# Binder design against the adenylylsulfate reductase alpha-subunit

The target is the *Actinacidiphila* adenylylsulfate reductase alpha-subunit.

Target sequence: MSSSYLRRLADECEGGAGRIRTTTAAAEEAGWEIARQDDGWSFVTSVTDMHARWEALNKVIVGRLHEAAGNFRDSADAFDGTDAATGFDLDFRH

Starting binder: SDVDLGEVFTPEILKGMSKDELKGLLAAVSLFIDAGEKFEKNNAKAYKKSKDKDRKKLYKAAKKWFDSGMKKLSEQAIELQELLEEALA

Computed backbone of the complex, before any changes:
């Protein structure tokens, strides 16, 4: 596992988070349009709850992807530090 | 626009996440799946109980809305749930 591989994984996490945010915006708009049409509390409540839970899931997904990206970059930095400190005790593996 | 939750959460990305991170994501995914199931049950119940033709039309339109968008997201969430459960096993 190399620092460049770990940084690539971090970039993939950031890209995924960006794409998920875009998808959620479209779904939220569709849900609200239907909610505006209802004059009954049970239908509006069901649509509103679905919308709220999608928004909550999206927030968690995006947060976890950003957190994972940070962890991958921290690991890559650690590997770079270890590689830069190469010296008398090389116990590498492939 | 072309996002698939299964494509975002590759095995490599999942292996790099901690067990606490995986559990938190699994909990959020499970809540979304549950909301989809509850929506379908509540919508079907409201449709069957309603005596108002205009309300029945709205409940039918809500199901069509769900089937055209949110159902696909729920199916992707179920796939992600399975991947998370495997990663935690």
């Amino acid at each position: 596992m190399s620092s460049s591989y770990l940084r690539r994984l971090a970039d993939e996490c950031e890209g995924g988070a960006g794409r998920i945010r875009t998808t959620t915006a479209a779904a939220e708009e569709a849900g609200w349009e239907i909610a505006r049409q209802d004059d009954g509390w049970s239908f509006v409540t069901s649509v509103t709850d679905m919308h709220a839970r999608w928004e909550a899931l999206n927030k968690v997904i995006v947060g976890r992807l950003h957190e994972a990206a940070g962890n991958f970059r921290d690991s890559a930095d650690a590997f770079d530090g270890t590689d830069a400190a190469t010296g008398f005790d090389l116990d590498f593996r492939h | 626009s072309d996002v698939d939750l299964g494509e975002v959460f590759t095995p490599e990305i999942l292996k790099g996440m901690s067990k606490d991170e995986l559990k938190g994501l699994l909990a959020a995914v499970s809540l979304f799946i549950d909301a989809g199931e509850k929506f379908e049950k509540n919508n079907a119940k409201a449709y069957k109980k309603s005596k108002d033709k205009d309300r029945k039309k709205l409940y039918k339109a809500a199901k069509k809305w769900f089937d055209s968008g949110m159902k696909k997201l729920s199916e992707q969430a179920i796939e992600l749930q399975e991947l998370l459960e495997e990663a935690l096993a």

All structures and outcomes here are computed predictions, untested by experiment.

## Val8→Leu

Val8→Leu, in the binder's opening loop, is predicted to improve binding. The longer side chain keeps target Leu65 but leaves Gly16 and Ile20, while binder Leu5 gains target Trp54 and binder Phe9 gains target Arg64. The benefit may come from the loop resettling. This design becomes the current lead.

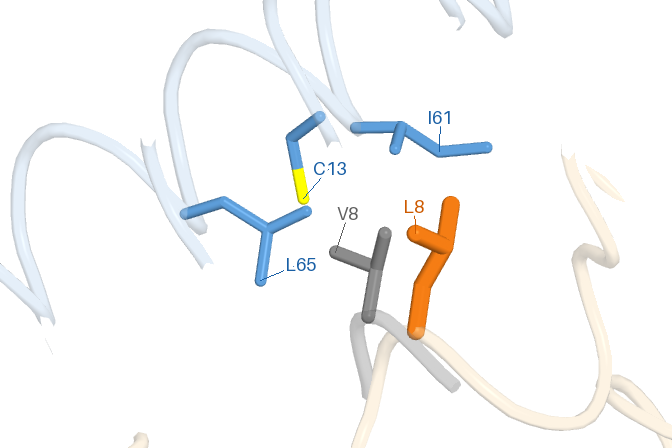
Val8→Leu near target Cys13, Ile61 and Leu65, old binder overlaid on the new pose, with the old side chain gray, the new orange and target residues blue. The close-ups each come from a single predicted structure, whose polar contacts are dashed; a bond that most other predictions lack is treated as absent in the text.

## Gly24→Glu

With Gly24→Glu in binder helix 2, predicted affinity is higher. Glycine has no steady contact, whereas glutamate rests against target Val60. Added contact and greater helix propensity could both contribute. The change is kept.

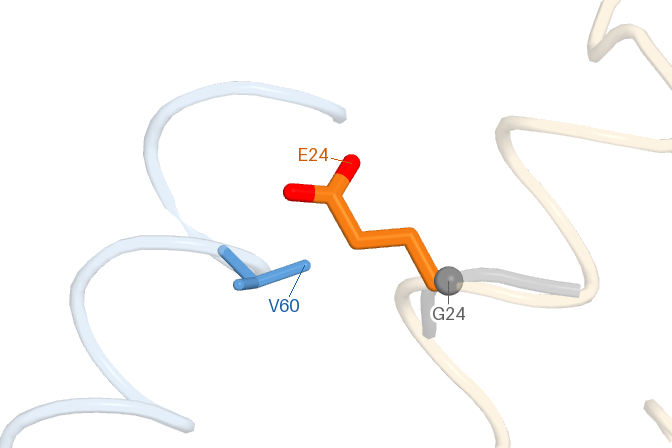
Gly24→Glu beside target Val60.

## Asn43→Ser

Asn43→Ser, later in helix 2, scores above the current lead and is carried forward. Both side chains only graze target Phe43. However, binder Ala46 now reaches target Trp41 and Phe43, and binder Trp65 reaches target Val47, suggesting that the smaller residue lets its neighbours settle closer.

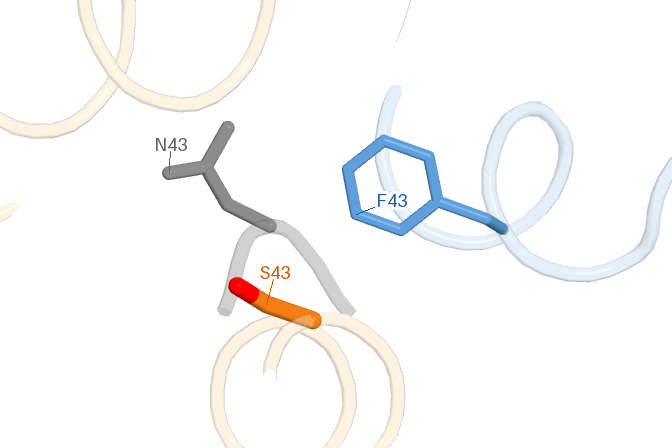
Asn43→Ser beside target Phe43.

## Leu25→Met

Leu25→Met in helix 2 leaves predicted affinity about level. Flexible methionine retains target Val60 and adds Arg64, but binder Phe9 loses that arginine and binder Ile13 loses target Phe72. Gains and losses may cancel. Leucine stays.

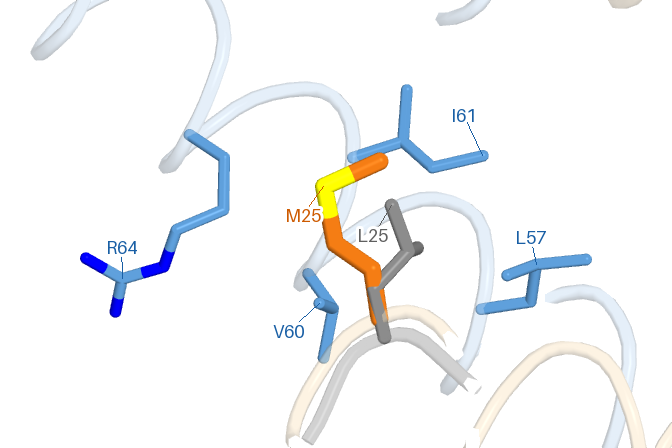
Leu25→Met with target Leu57, Val60, Ile61 and Arg64.

## Ala28→Pro

Ala28→Pro scores alongside the current lead and is not adopted. Proline adds target Val60 to alanine's contact with Leu57, but binder Asn42 loses its hydrogen bond to target Ser46. Strain from a proline within helix 2 might also offset the extra contact.

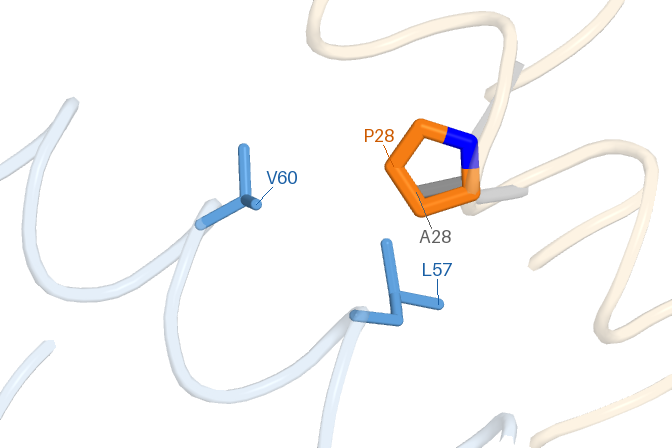
Ala28→Pro with target Leu57 and Val60.

## Glu21→Phe

Predicted affinity is lower with Glu21→Phe in helix 2. Glutamate forms a salt bridge with target Arg64 but lies near the like-charged Glu67. Phenylalanine removes both interactions while still touching Arg64, and binder Glu24 takes over the bridge. The ring may be too bulky for this charged patch. The current lead stands.

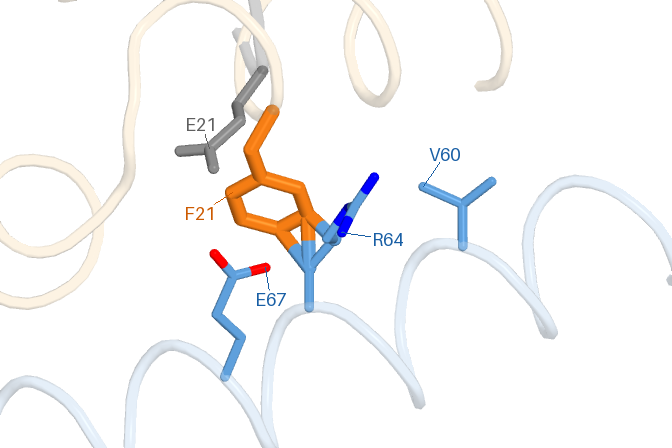
Glu21→Phe with target Val60, Arg64 and Glu67.

## Leu58→Ser and Tyr59→Ile

Together, Leu58→Ser and Tyr59→Ile in binder helix 3 are predicted to impair binding. Leucine touches target Ile34, Gln37, Trp41 and Val44; serine keeps only Ile34 of these and hydrogen-bonds to the backbone of Ala30. Binder Ile59 still meets target Phe43, and the distant opening loop rearranges. Lost hydrophobic coverage is a plausible cause, though neither change is isolated. Both are dropped.

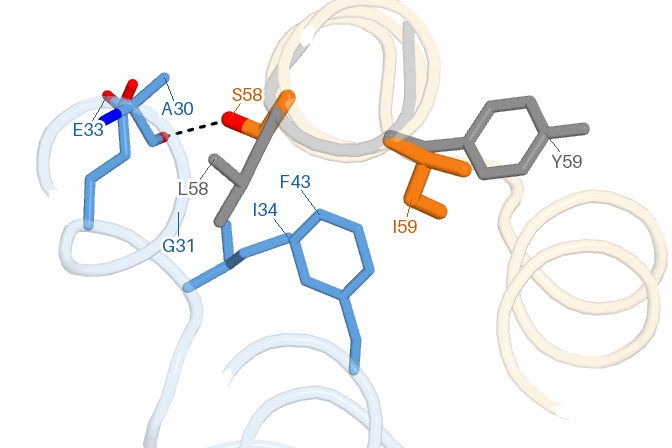
Leu58→Ser and Tyr59→Ile with target Ala30, Gly31, Glu33, Ile34 and Phe43, old binder overlaid on the new pose.

## Ser74→Ala

Ser74→Ala in binder helix 4 makes no appreciable difference to predicted binding. Either residue merely brushes target Met50, so the hydroxyl seems to matter little. Serine remains.

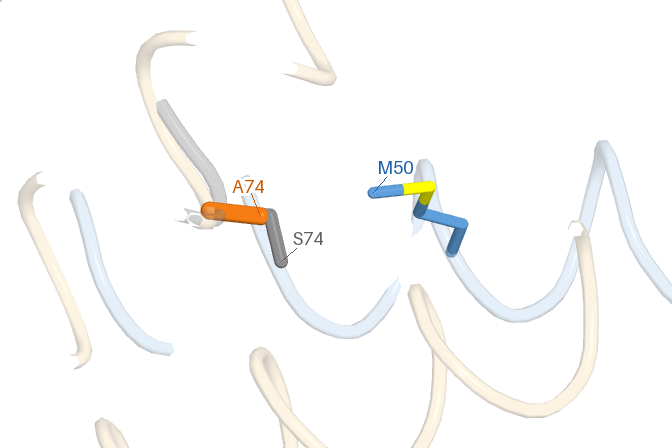
Ser74→Ala near target Met50.

## Leu8→Val and Glu21→Val

The pair Leu8→Val and Glu21→Val scores above the current lead and replaces it. Restored Val8 touches target Leu65 as well as Gly16 and Ile20, which leucine contacts in the preceding lead. Val21 rests against target Arg64 without a charge to repel Glu67, and binder Glu24 supplies the salt bridge.

Phe21 produces the same charge rearrangement yet scores lower, so valine's compact size may matter. The credit cannot be divided between these changes.

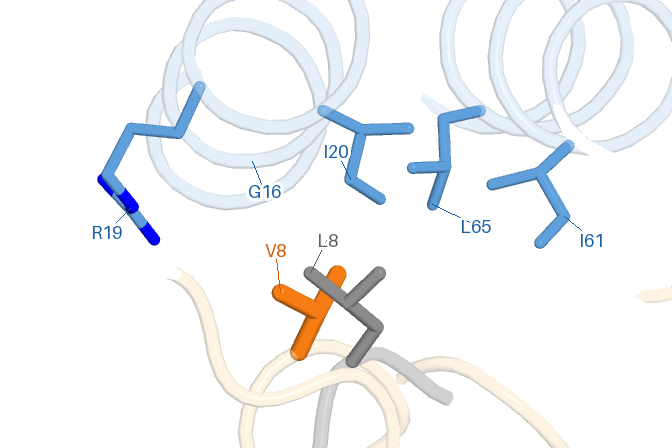
Leu8→Val with target Gly16, Arg19, Ile20, Ile61 and Leu65.

## Arg55→Asn and Leu73→Phe

Combining Arg55→Asn in helix 3 with Leu73→Phe in helix 4 lowers predicted affinity. Asparagine keeps target Trp41 but loses the salt bridge to Asp38. Phenylalanine meets the same target residues as leucine, Thr23 and Trp54. The missing charge pair or the added bulk could be responsible, and neither change is kept.

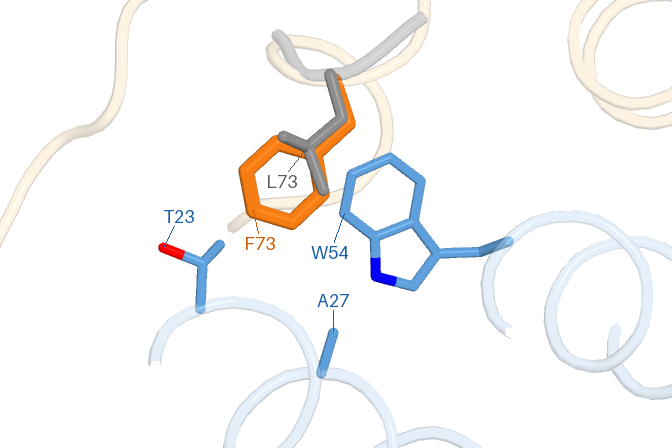
Leu73→Phe with target Thr23, Ala27 and Trp54.

## Phe39→Tyr

Predicted binding holds steady with Phe39→Tyr in helix 2. The ring still lies against target Phe43, Val47 and Met50, though it leaves Ser46, and the hydroxyl gains no hydrogen bond to the target. The current lead keeps phenylalanine.

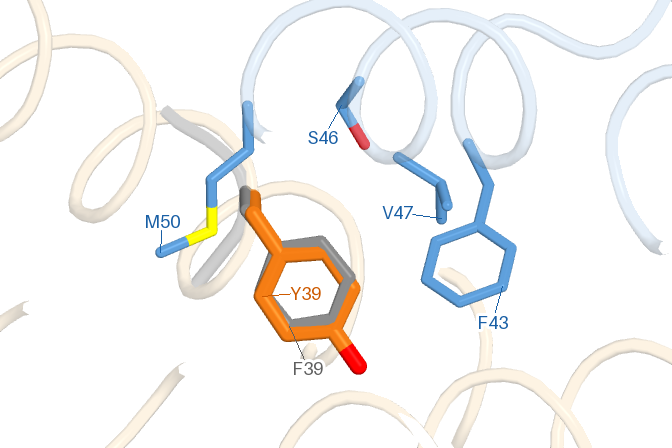
Phe39→Tyr with target Phe43, Ser46, Val47 and Met50.

## Leu58→Ile

Leu58→Ile scores about the same as the current lead and is set aside. Isoleucine retains target Gln37 and Trp41 while losing Asp38. A similarly sized hydrophobic residue apparently suffices at this helix 3 position.

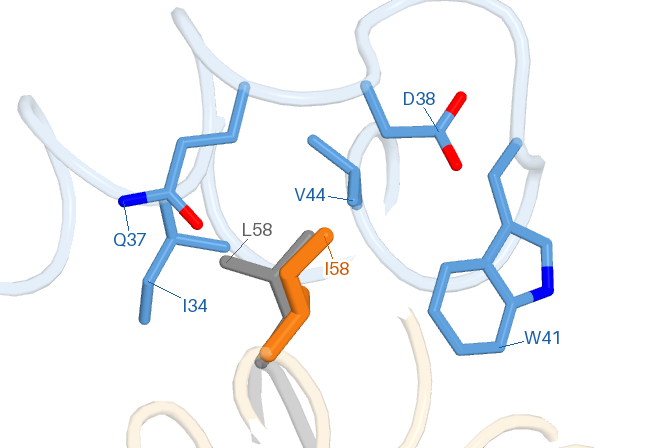
Leu58→Ile with target Ile34, Gln37, Asp38, Trp41 and Val44.

## Trp65→Ile

Trp65→Ile in helix 3 is predicted to impair binding. Tryptophan spans target Ala30, Gly31, Val47, Met50 and His51, whereas isoleucine only skims Ala26. Binder Ala46 and Arg55 also lose target Trp41. The broad ring probably fills space beside the small target residues that isoleucine cannot. Tryptophan stays.

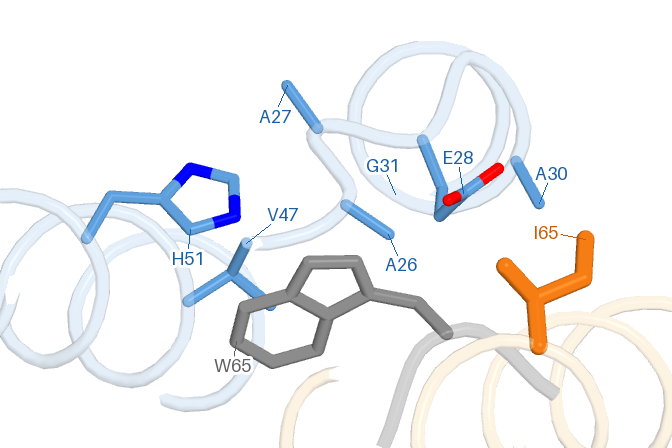
Trp65→Ile with target Ala26, Ala27, Glu28, Ala30, Gly31, Val47 and His51.

## Ile13→Arg and Leu80→Arg

Ile13→Arg in helix 1 with Leu80→Arg in helix 4 scores far below the current lead. Originally, the isoleucine contacts target Cys13 and the leucine lies just within reach of target Ile61. The new complex cannot be placed reliably, so its contacts are unknown. Charges at these hydrophobic positions could disrupt the interface or the binder's fold. Both changes are discarded.

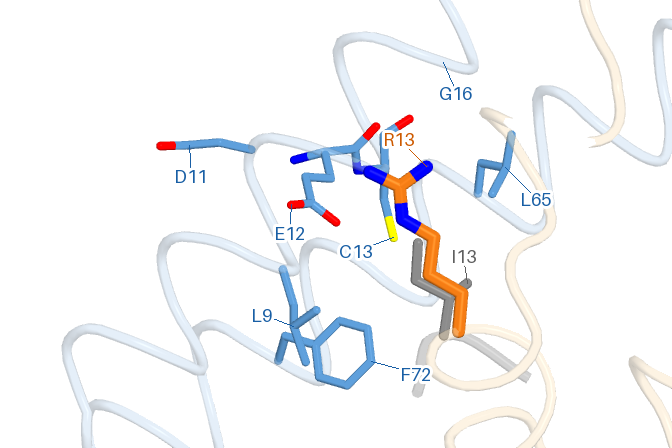
Ile13→Arg overlaid on the earlier pose, with target Leu9, Asp11, Glu12, Cys13, Gly16, Leu65 and Phe72.

## Leu5→Ala and Glu24→Asp

With Leu5→Ala and Glu24→Asp, predicted affinity is essentially unchanged. Alanine gives up the loop's contacts from position 5 to target Ile20 and Trp54. Aspartate loses target Val60 but preserves the Arg64 salt bridge. Possibly in compensation, binder Glu7 pairs with target Arg19 and binder Ala28 picks up target Val60. The current lead is retained.

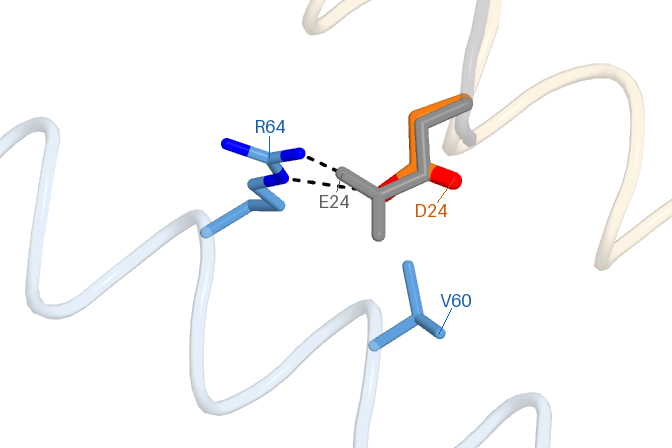
Glu24→Asp with target Val60 and Arg64.

## Leu25→Phe

Predicted affinity is much lower with Leu25→Phe. The ring keeps leucine's contacts with target Val60 and Ile61 and adds Arg64, so contacts alone do not explain the drop. Since methionine reaches Arg64 without penalty, a rigid, bulky ring may fit poorly here. Leucine is kept.

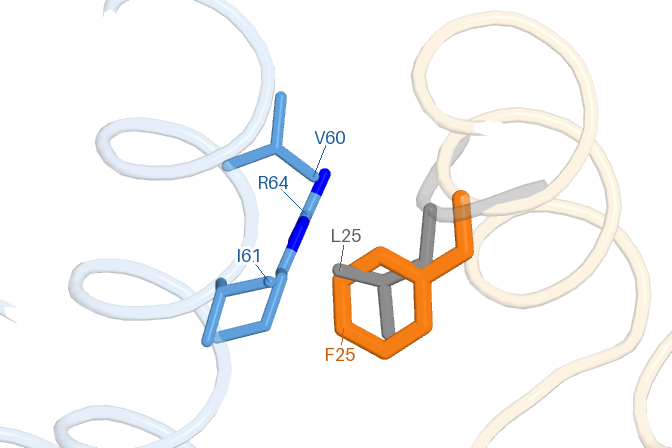
Leu25→Phe with target Val60, Ile61 and Arg64.

## The final design

The best design comes from the Leu8→Val and Glu21→Val step. It differs from the start by Glu21→Val, Gly24→Glu and Asn43→Ser, and scores far above it, with a confidently modelled interface.

Final binder: SDVDLGEVFTPEILKGMSKDVLKELLAAVSLFIDAGEKFEKNSAKAYKKSKDKDRKKLYKAAKKWFDSGMKKLSEQAIELQELLEEALA

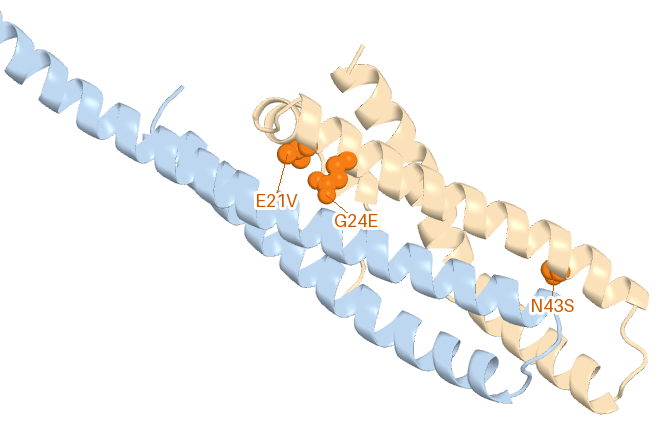
The final complex, with the target pale blue, the binder pale orange and side chains that differ from the start as orange spheres.

## What this target wants

The predictions favor broad hydrophobic coverage of the target's helices. Binder Trp65 supplies a large ring between target Gly31 and Met50, and position 39 accepts phenylalanine or tyrosine against target Phe43. Binder Phe32, Phe66 and Met70, never varied here, also meet target Met50. Aliphatic side chains suit binder positions 25 (leucine or methionine) and 58 (leucine or isoleucine), while the opening loop covers target Ile20 and Leu65.

Around target Arg64, the favored arrangement is an acidic residue at binder position 24 and compact valine at 21, near target Glu67. Serine is preferred to asparagine at binder position 43.

The predictions argue against phenylalanine at binder positions 21 or 25 and against shrinking Trp65. Binder Ile13, Arg55, Tyr59, Leu73 and Leu80 are safest left alone, as is the hydrophobic character of position 58, although that evidence comes from paired changes.